Client: How does a minibinder grip a surface where exposed aromatic rings sit among acids, bases and bare backbone groups? That is the problem posed by this site on an Rrf2 family transcriptional regulator from Spirochaetaceae.

The target, possibly one domain of the protein: MKISAQGRYAVRAVINLSRTNLEQKSVREIAKEEAISFDFLEKIFSKLKKHGIITSKRGAHGGFYLVKPSKEISVYSILVAVGEDLAPTPCGTDKCSLECDISYFWNMTKVHVSSYFENMSIADIIERKIQ

The starting binder: GAFAGYSGDPEYTFRQYYRAIKELLKSGGDIEELMELFLDFIDFMWELSNDEVDEFYDEFKRLEKEAYRFLRENGLEEKFFERKRERRARQ

Predicted complex (target, then binder):
């Protein structure tokens, strides 16, 4: 399993936005600060907004904000929002073409990995509370 | 998109987009072609695998910056964003 560029950049962008102390940030500002492609970040933010992780305000002061405090935003929610498939192999998923005696093991592996990310918030990363 | 070899050889396809866009930026050629080609290139980059994105990413970012500078200097940036919105509405 390898976390995509989209997933890595999405987590970095949400962390960056969480440091704004309730002030909005534009895609351009974050892209510059994080050295992320503007167009990549636009696609990421579109997906994060669609999944309720960030929102925007209309008008002259348009920008993006987190919908929730960083302690309430899991890494899992971000990764899924940008389309990450957290399955370590196709085994035990609907993409497996073979019936496999150990498919239950790989499915449980996916559950364990997903649980790890679900229990890790953006605040946990920022505060280095990963043990 | 514009280049039929898209799914077969990512490096070839990347080089074709890069060169075509670079040439249009230098010559100040067909603006409509530039905008559509740039949007095709963004979509191509988004669909690449992780290793392929990482391989081309720095070159892509440099060309992206150059393209946006061209659009701003010619008063075309808002037109481009409108075109981007229209393209997404058709998906």
């Amino acid at each position: 399993m390898k976390i995509s560029a989209q997933g890595r950049y999405a987590v970095r962008a949400v962390i960056n936005l969480s440091r704004t102390n309730l002030e909005q940030k534009s895609v351009r500002e974050i892209a510059k600060e994080e050295a992320i492609s503007f167009d990549f970040l636009e696609k990421i933010f579109s997906k994060l907004k669609k999944h309720g992780i960030i929102t925007s305000k209309r008008g002259a002061h348009g920008g993006f904000y987190l919908v929730k405090p960083s302690k309430e935003i899991s890494v899992y929610s971000i990764l899924v929002a940008v389309g990450e498939d957290l399955a370590p192999t196709p085994c035990g998923t609907d993409k497996c073409s073979l019936e496999c005696d150990i498919s239950y093991f790989w499915n449980m592996t996916k559950v364990h990995v997903s649980s790890y990310f679900e229990n890790m918030s953006i605040a946990d990363i920022i505060e280095r509370k990963i043990q | 998109g514009a280049f039929a070899g898209y799914s077969g050889d990512p490096e070839y396809t990347f080089r074709q987009y890069y060169r075509a866009i670079k040439e249009l930026l230098k010559s100040g050629g067909d603006i409509e072609e530039l905008m559509e080609l740039f949007l095709d290139f963004i979509d191509f980059m988004w669909e690449l695998s992780n290793d392929e994105v990482d391989e081309f990413y720095d070159e892509f970012k440099r060309l992206e910056k150059e393209a946006y500078r061209f659009l701003r200097e010619n008063g075309l940036e808002e037109k481009f964003f409108e075109r981007k919105r229209e393209r997404r509405a058709r998906q």

Consultant: It has to cover the rings without stranding their polar neighbors. Here the binder's second and third helices lie over target Phe40, with polar contacts to target Ser37, Asp39 and Lys43 and to the target's N-terminal stretch. All structures and outcomes I describe come from a prediction model and may not reflect real binding. Each variant is built on the running best and compared with it.

Client: Judge the V53P and Y68L variant: does binding drop?

Consultant: Yes, predicted binding drops sharply, and no reliable pose emerges. In the binder's third helix, Val53 rests on target Ala5 and Phe40, while Tyr68 lies against target Phe38 and hydrogen-bonds to Asp39. Proline may distort the helix, and leucine cannot make that bond; either could be responsible.

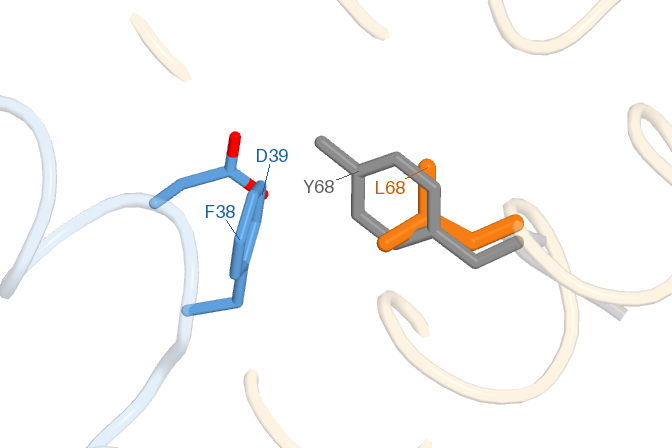
Y68L overlaid on the earlier pose near target Phe38 and Asp39, with the old side chain gray, the new one orange and target residues blue. Dashes in these pictures mark polar contacts in a single prediction; the text follows the consensus of the predictions, so the two can differ.

Client: After N50I, does the binder bind more or less avidly?

Consultant: Far less avidly, the model suggests, and its placement becomes uncertain. Binder Asn50 hydrogen-bonds to the backbone of target Lys2 and Ala5. A branched, greasy isoleucine is probably a poor fit in these polar surroundings.

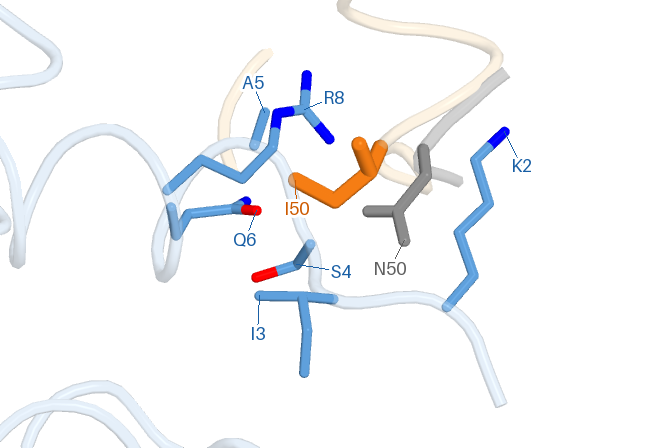
N50I overlaid on the earlier pose beside target Lys2, Ser4 and Ala5.

Client: What would you expect from I42R with E64D?

Consultant: Expect much weaker binding, with no dependable pose. Binder Ile42 touches target Asp39 and Lys43, and binder Glu64 hydrogen-bonds to target Ser37 and the backbone of Phe38 and Asp39. Arginine may crowd or repel that lysine, while the shorter aspartate may fall short of those partners.

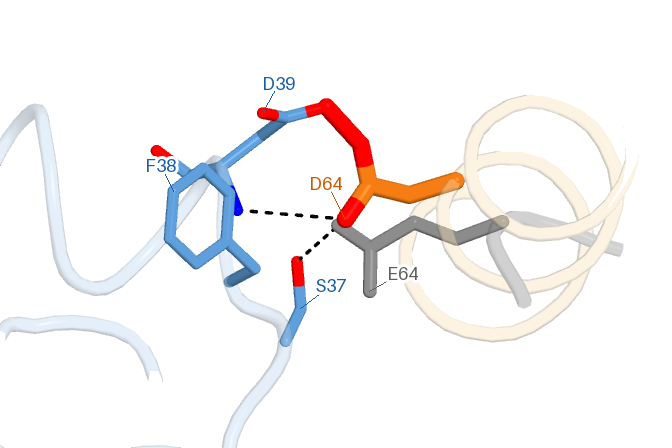
E64D beside target Ser37, Phe38 and Asp39.

Client: Does the binder bind better with I42Y and K61Y?

Consultant: No, it is predicted to be far worse and finds no convincing position. Tyrosine may be too bulky for binder Ile42's place against target Asp39 and Lys43. The other replacement removes binder Lys61, which hydrogen-bonds to the backbone of target Ala35. Their effects cannot be separated here.

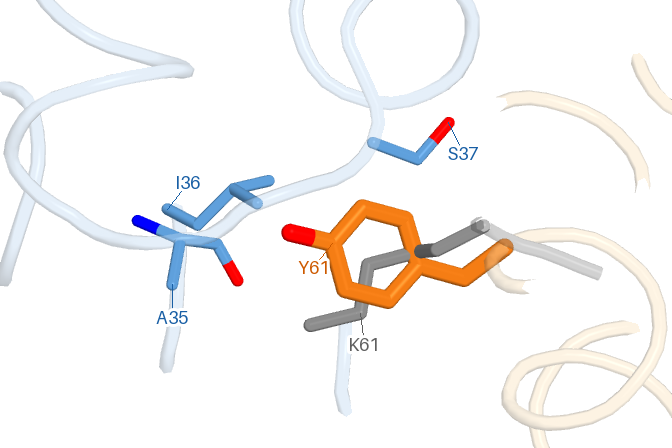
K61Y beside target Ala35, Ile36 and Ser37.

Client: Judge D43P: does binding drop?

Consultant: Yes, steeply in the prediction, leaving no trustworthy pose. Binder Asp43 forms a salt bridge with target Lys43. Proline removes the charge and also lacks the backbone NH that a helix relies on, so disruption of the second helix is a plausible cause.

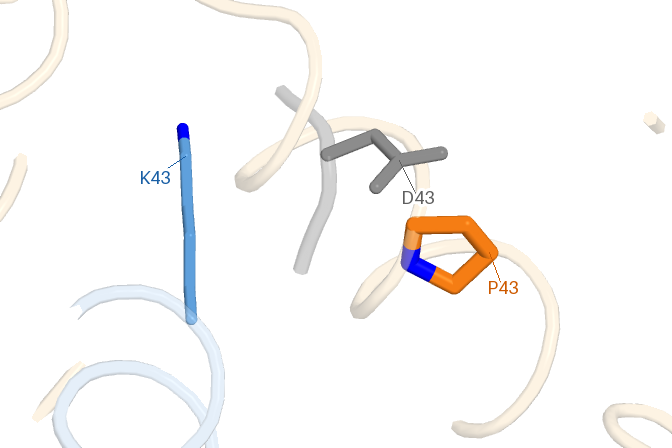
D43P near target Lys43.

Client: After I42V and K84T, is binding more or less avid?

Consultant: Less avid, by the model's estimate. Binder Val42 keeps target Asp39 but loses Lys43. In the fourth helix, binder Lys84 bridges to target Asp39 and Glu42, whereas threonine hardly reaches them. Binder Val53 also leaves target Phe40, and new contacts from binder Phe38 and Arg88 evidently fail to compensate. I suspect the lost salt bridges, though both replacements could contribute.

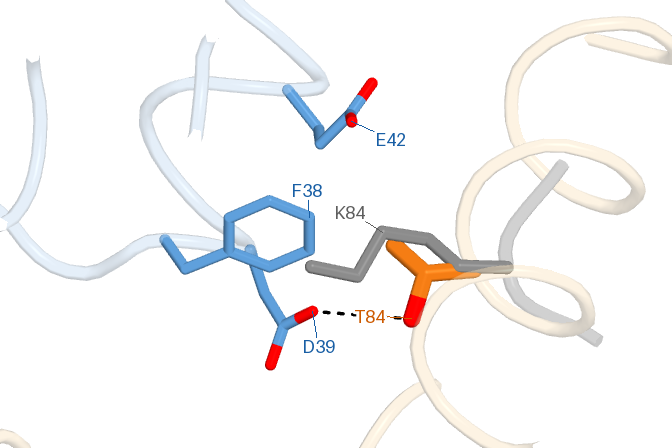
K84T near target Phe38, Asp39 and Glu42, with the old binder overlaid on the new pose.

Client: What would you expect if W46L and N50Q were applied?

Consultant: Expect stronger binding, probably; this becomes the running best. Binder Trp46 spreads across target Gln6, Phe40, Lys43, Ile44 and Lys47, while leucine keeps only Phe40 and Lys43. Binder Gln50 touches target Ser4 without asparagine's backbone hydrogen bonds, and binder Asp43 loses its salt bridge. Those losses don't explain a gain, though a smaller residue at 46 might seat more comfortably.

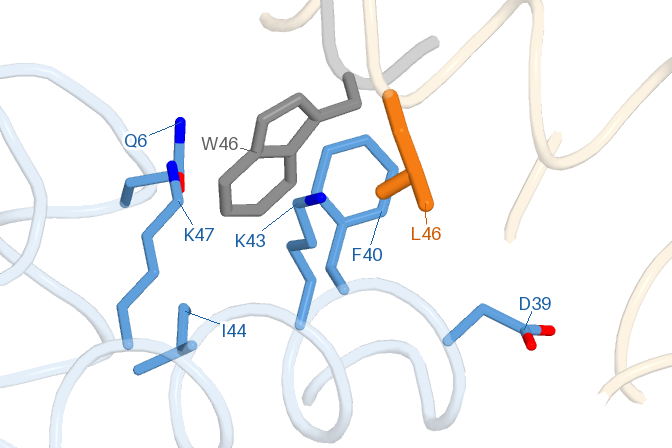
W46L among target Gln6, Phe40, Lys43, Ile44 and Lys47.

Client: Does it bind better with E77N and K84N?

Consultant: No, much worse as modelled, with no settled pose. Binder Glu77 pairs with target Arg28, and binder Lys84 with target Asp39 and Glu42. Neutral asparagines cannot form these salt bridges, which suggests that charge pairing helps secure the fourth helix.

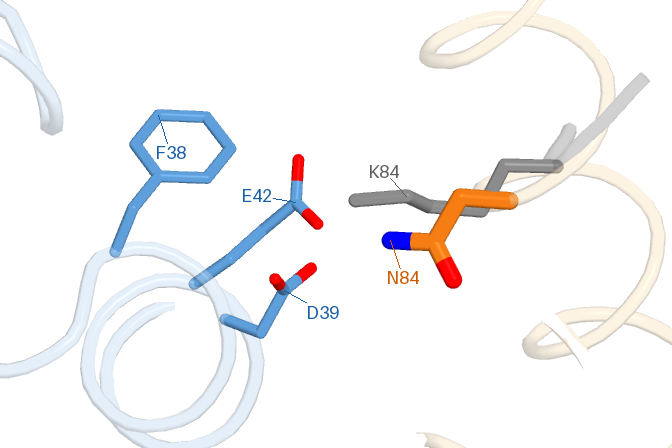
K84N overlaid on the earlier pose near target Phe38, Asp39 and Glu42.

Client: Judge the Y57E variant: does binding drop?

Consultant: Yes, a drop is predicted. Binder Tyr57 lies against target Tyr9, Ser37 and Phe40 and hydrogen-bonds to the Ser37 backbone. Glutamate hydrogen-bonds to Tyr9 but gives up the rest. Despite new contacts elsewhere, a carboxylate seems a poor substitute for a ring that covers Phe40 and also donates a hydrogen bond.

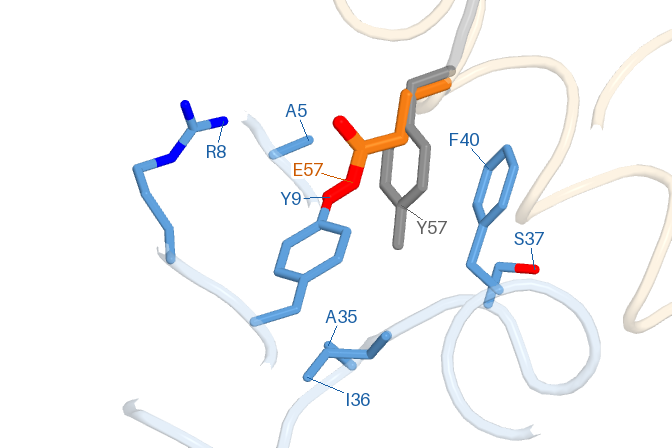
Y57E among target Tyr9, Ser37 and Phe40.

Client: After M45L and L46F, does it bind more or less avidly?

Consultant: Far less avidly in the model, which cannot place it with confidence. Binder Met45 and Leu46 both press on target Phe40. The replacements remain hydrophobic, so shape may be the trouble: leucine branches where methionine is slim, and phenylalanine is broader and stiffer than leucine.

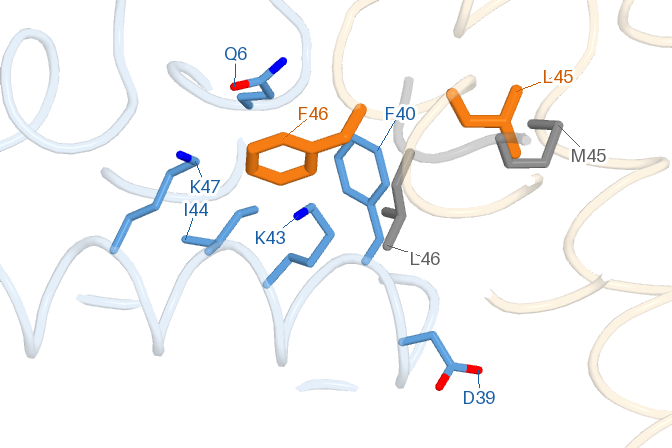
M45L and L46F near target Gln6, Phe40 and Lys43.

Client: What would you expect from Y57E together with K61M?

Consultant: Expect weaker binding, likely. Binder Glu57 again bonds to target Tyr9 and leaves Ser37 and Phe40. Binder Met61 keeps lysine's contact with target Ile36 and Ser37 but loses the bond to Ala35. Since Y57E alone gives a similar setback, it probably accounts for this one.

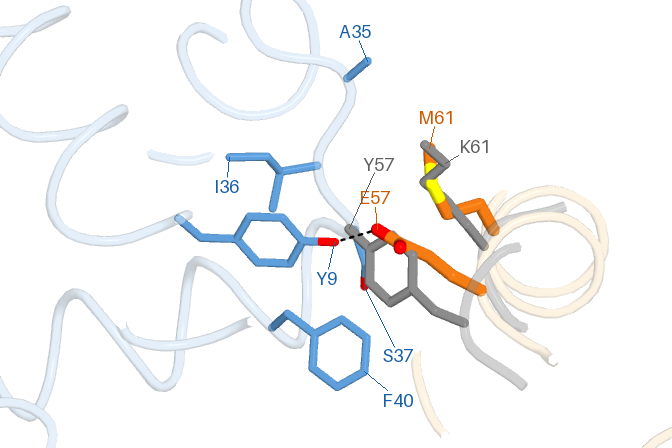
Y57E and K61M near target Tyr9, Ala35, Ile36, Ser37 and Phe40.

Client: Does it bind better with V53A?

Consultant: No, the prediction is about the same, so valine stays. Alanine at binder position 53 still touches target Phe40, and binder Leu46 gains a backbone hydrogen bond with target Lys43. A small nonpolar group seems sufficient here.

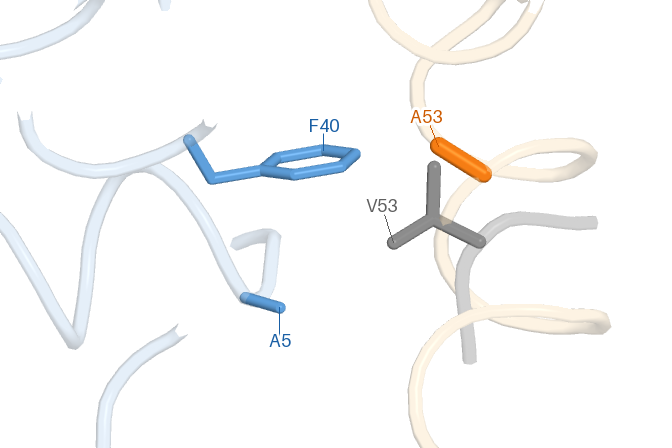
V53A beside target Ala5 and Phe40.

Client: Judge K61M on its own: does binding drop?

Consultant: No, computed binding holds steady, and lysine is retained. Methionine lies along target Ile36 and Ser37 much as lysine's carbon chain does. The lost hydrogen bond to the backbone of target Ala35 apparently counts for little, perhaps because water competes for it.

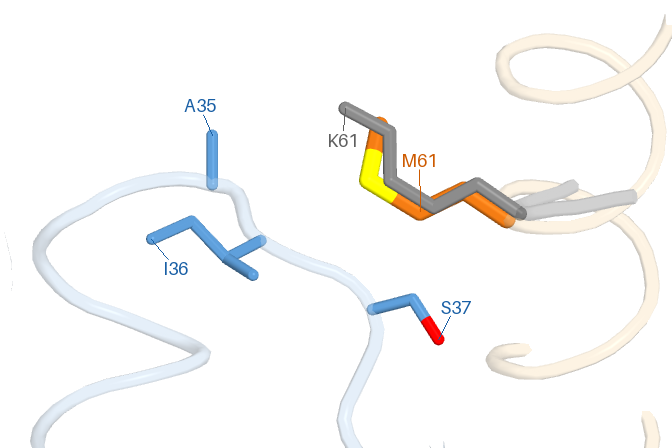
K61M beside target Ala35, Ile36 and Ser37.

Client: After F81A, is binding more or less avid?

Consultant: More avid, the model indicates, making this the running best. Binder Phe81 rests on target Phe38, whereas alanine has no lasting target contact, and the pose shifts. Binder Ile42 reaches target Phe40, binder Asp43 regains target Lys43, and the backbone of binder Leu46 bonds to target Ser4. Meanwhile binder Gln50, Val53 and Tyr57 shed some contacts. The ring may have been propping the binder away from a better fit.

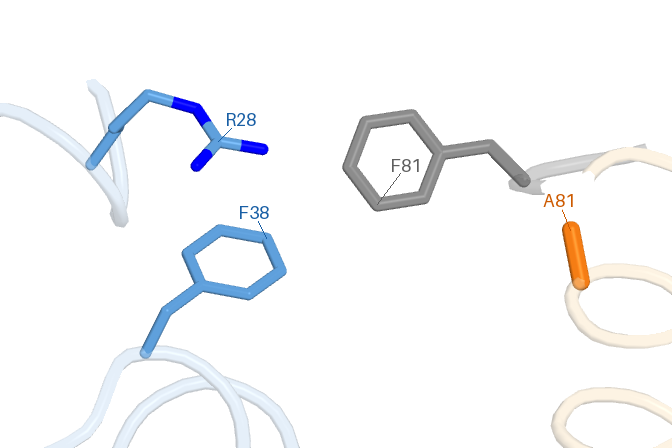
F81A near target Arg28 and Phe38.

Client: What would you expect with I42F and E64Y?

Consultant: Expect far weaker binding and no credible pose. Binder Ile42 now sits against target Asp39 and Phe40, and binder Glu64 hydrogen-bonds to target Ser37. Tyrosine would remove Glu64's like-charge tension with target Asp39, but the added rings may overcrowd this area or cost the Ser37 bond.

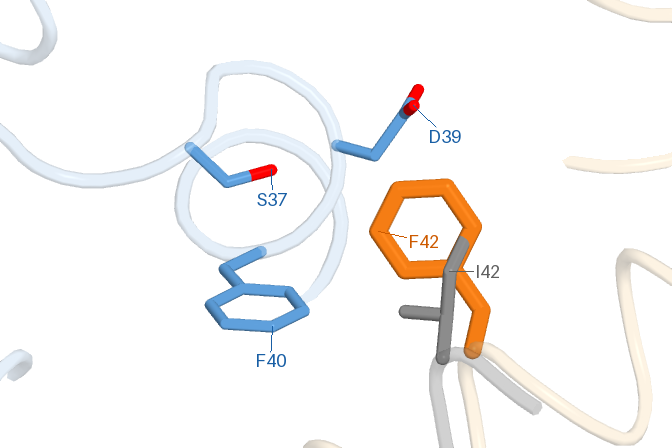
I42F overlaid on the earlier pose beside target Ser37, Asp39 and Phe40.

Client: Does it bind better with D43S and S49K?

Consultant: No, predicted binding is much worse. At binder position 43, the salt bridge with target Lys43 becomes a neutral hydrogen bond. Loop residue Ser49 only grazes target Lys2 and Ala5, but its lysine replacement lies right against Lys2. Binder Leu46 gains contact with target Tyr9, yet both replacements make the binder more positive near target lysines, a plausible penalty.

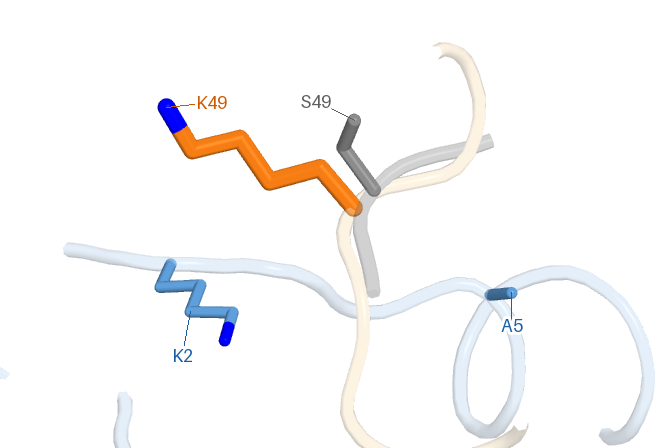
S49K beside target Lys2 and Ala5.

Client: Judge the L39M and I42V variant: does binding drop?

Consultant: No, it is predicted to climb, and this becomes the running best. Binder position 39 has no persistent target contact as either residue. Binder Val42 keeps target Asp39 and Phe40, and binder Phe38 now reaches Asp39. The smaller valine may allow a closer approach, or methionine may act indirectly. Valine's presence here also adds to the suspicion of K84T in the earlier pairing, though the background differs.

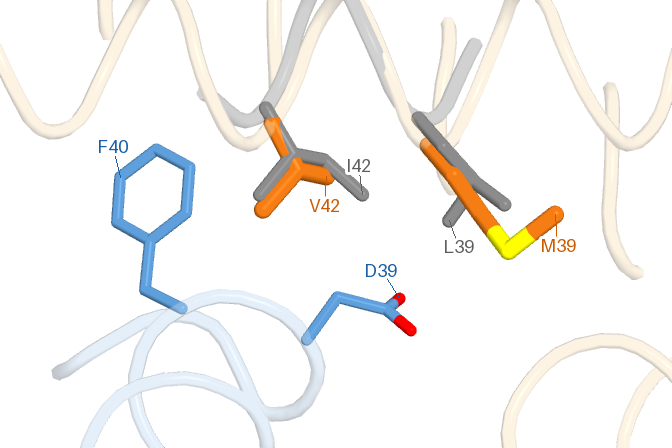
I42V and L39M with target Asp39 and Phe40.

Client: After S49A, does it bind more or less avidly?

Consultant: Apparently neither; modelled binding looks unchanged, so serine remains. Both residues merely brush target Lys2 and Ala5, suggesting that the hydroxyl adds little. Binder Lys84 loses some packing against target Glu42 without evident cost.

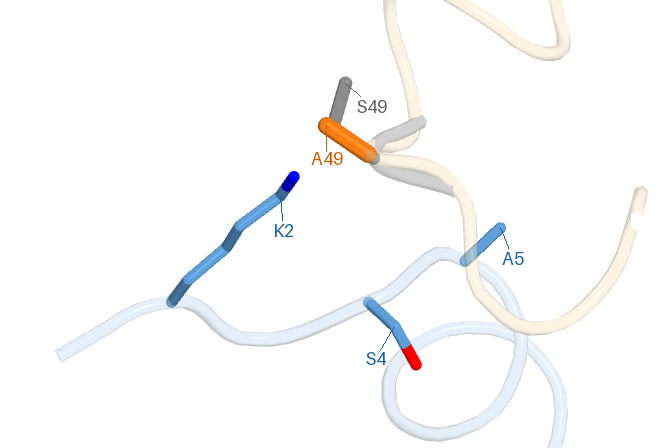
S49A near target Lys2, Ser4 and Ala5.

Client: What would you expect from L46T with K61R?

Consultant: Expect much weaker binding, with no reliable placement. Binder Leu46 contacts target Gln6, Phe40 and Lys43, and its backbone hydrogen-bonds to that of Gln6. Threonine is shorter, more polar and less suited to a helix. Binder Lys61 by now scarcely meets target Ser37, so L46T is the likelier cause, though arginine is not cleared.

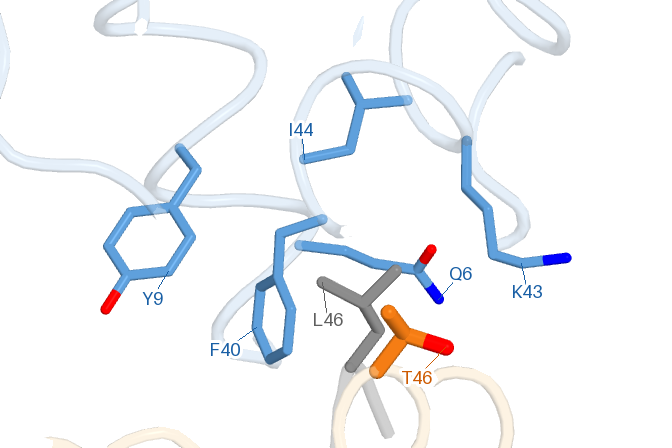
L46T among target Gln6, Phe40 and Lys43.

Client: Which design comes out best overall?

Consultant: The one carrying L39M, I42V, W46L, N50Q and F81A. It is predicted to bind far better than the starting design, with a confidently modelled interface.

Its sequence: GAFAGYSGDPEYTFRQYYRAIKELLKSGGDIEELMELFMDFVDFMLELSQDEVDEFYDEFKRLEKEAYRFLRENGLEEKFAERKRERRARQ

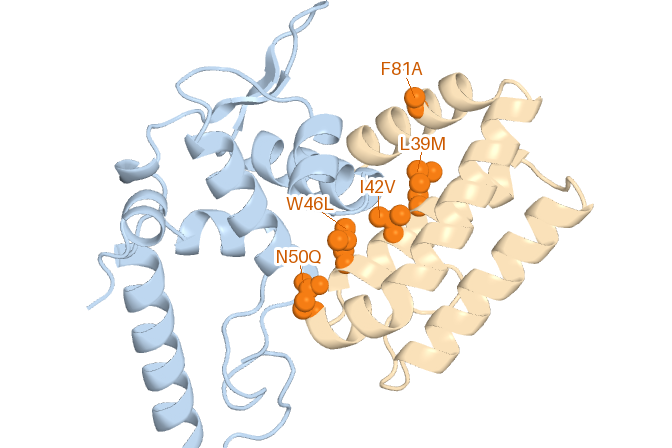
The whole final complex, with the target pale blue, the binder pale orange and side chains that differ from the start as orange spheres.

Client: So what does this target want from a binder?

Consultant: The predictions favor a close-fitting nonpolar cover for target Phe40, supplied by binder Val42, Met45, Leu46, Tyr57 and Phe60. Modest aliphatic side chains appear to suit positions 42 and 46, while tyrosine at 57 adds a hydrogen bond to the backbone of target Ser37. Toward the target's N-terminus, binder Gln50 bonds to Tyr9, and the backbones of binder Leu46 and Leu48 bond to those of Gln6 and Ala5.

Around that center, they favor matched polar partners: binder Glu64 for target Ser37, binder Tyr68 and Lys84 for target Asp39, binder Lys84 and Arg88 for target Glu42, and binder Asp43 for target Lys43. Alanine is preferred over phenylalanine at binder position 81, and there is some latitude for alanine at 49 or 53 and methionine at 61.

They disfavor proline in the contacting helices, isoleucine at 50 and glutamate at 57. Bulky residues at 42, neutral ones at 84 and extra positive charge near the target's lysines also look risky, although that evidence comes from paired replacements. Above all, fit seems to matter more than size, since removing a large ring can improve predicted binding even when it costs a contact.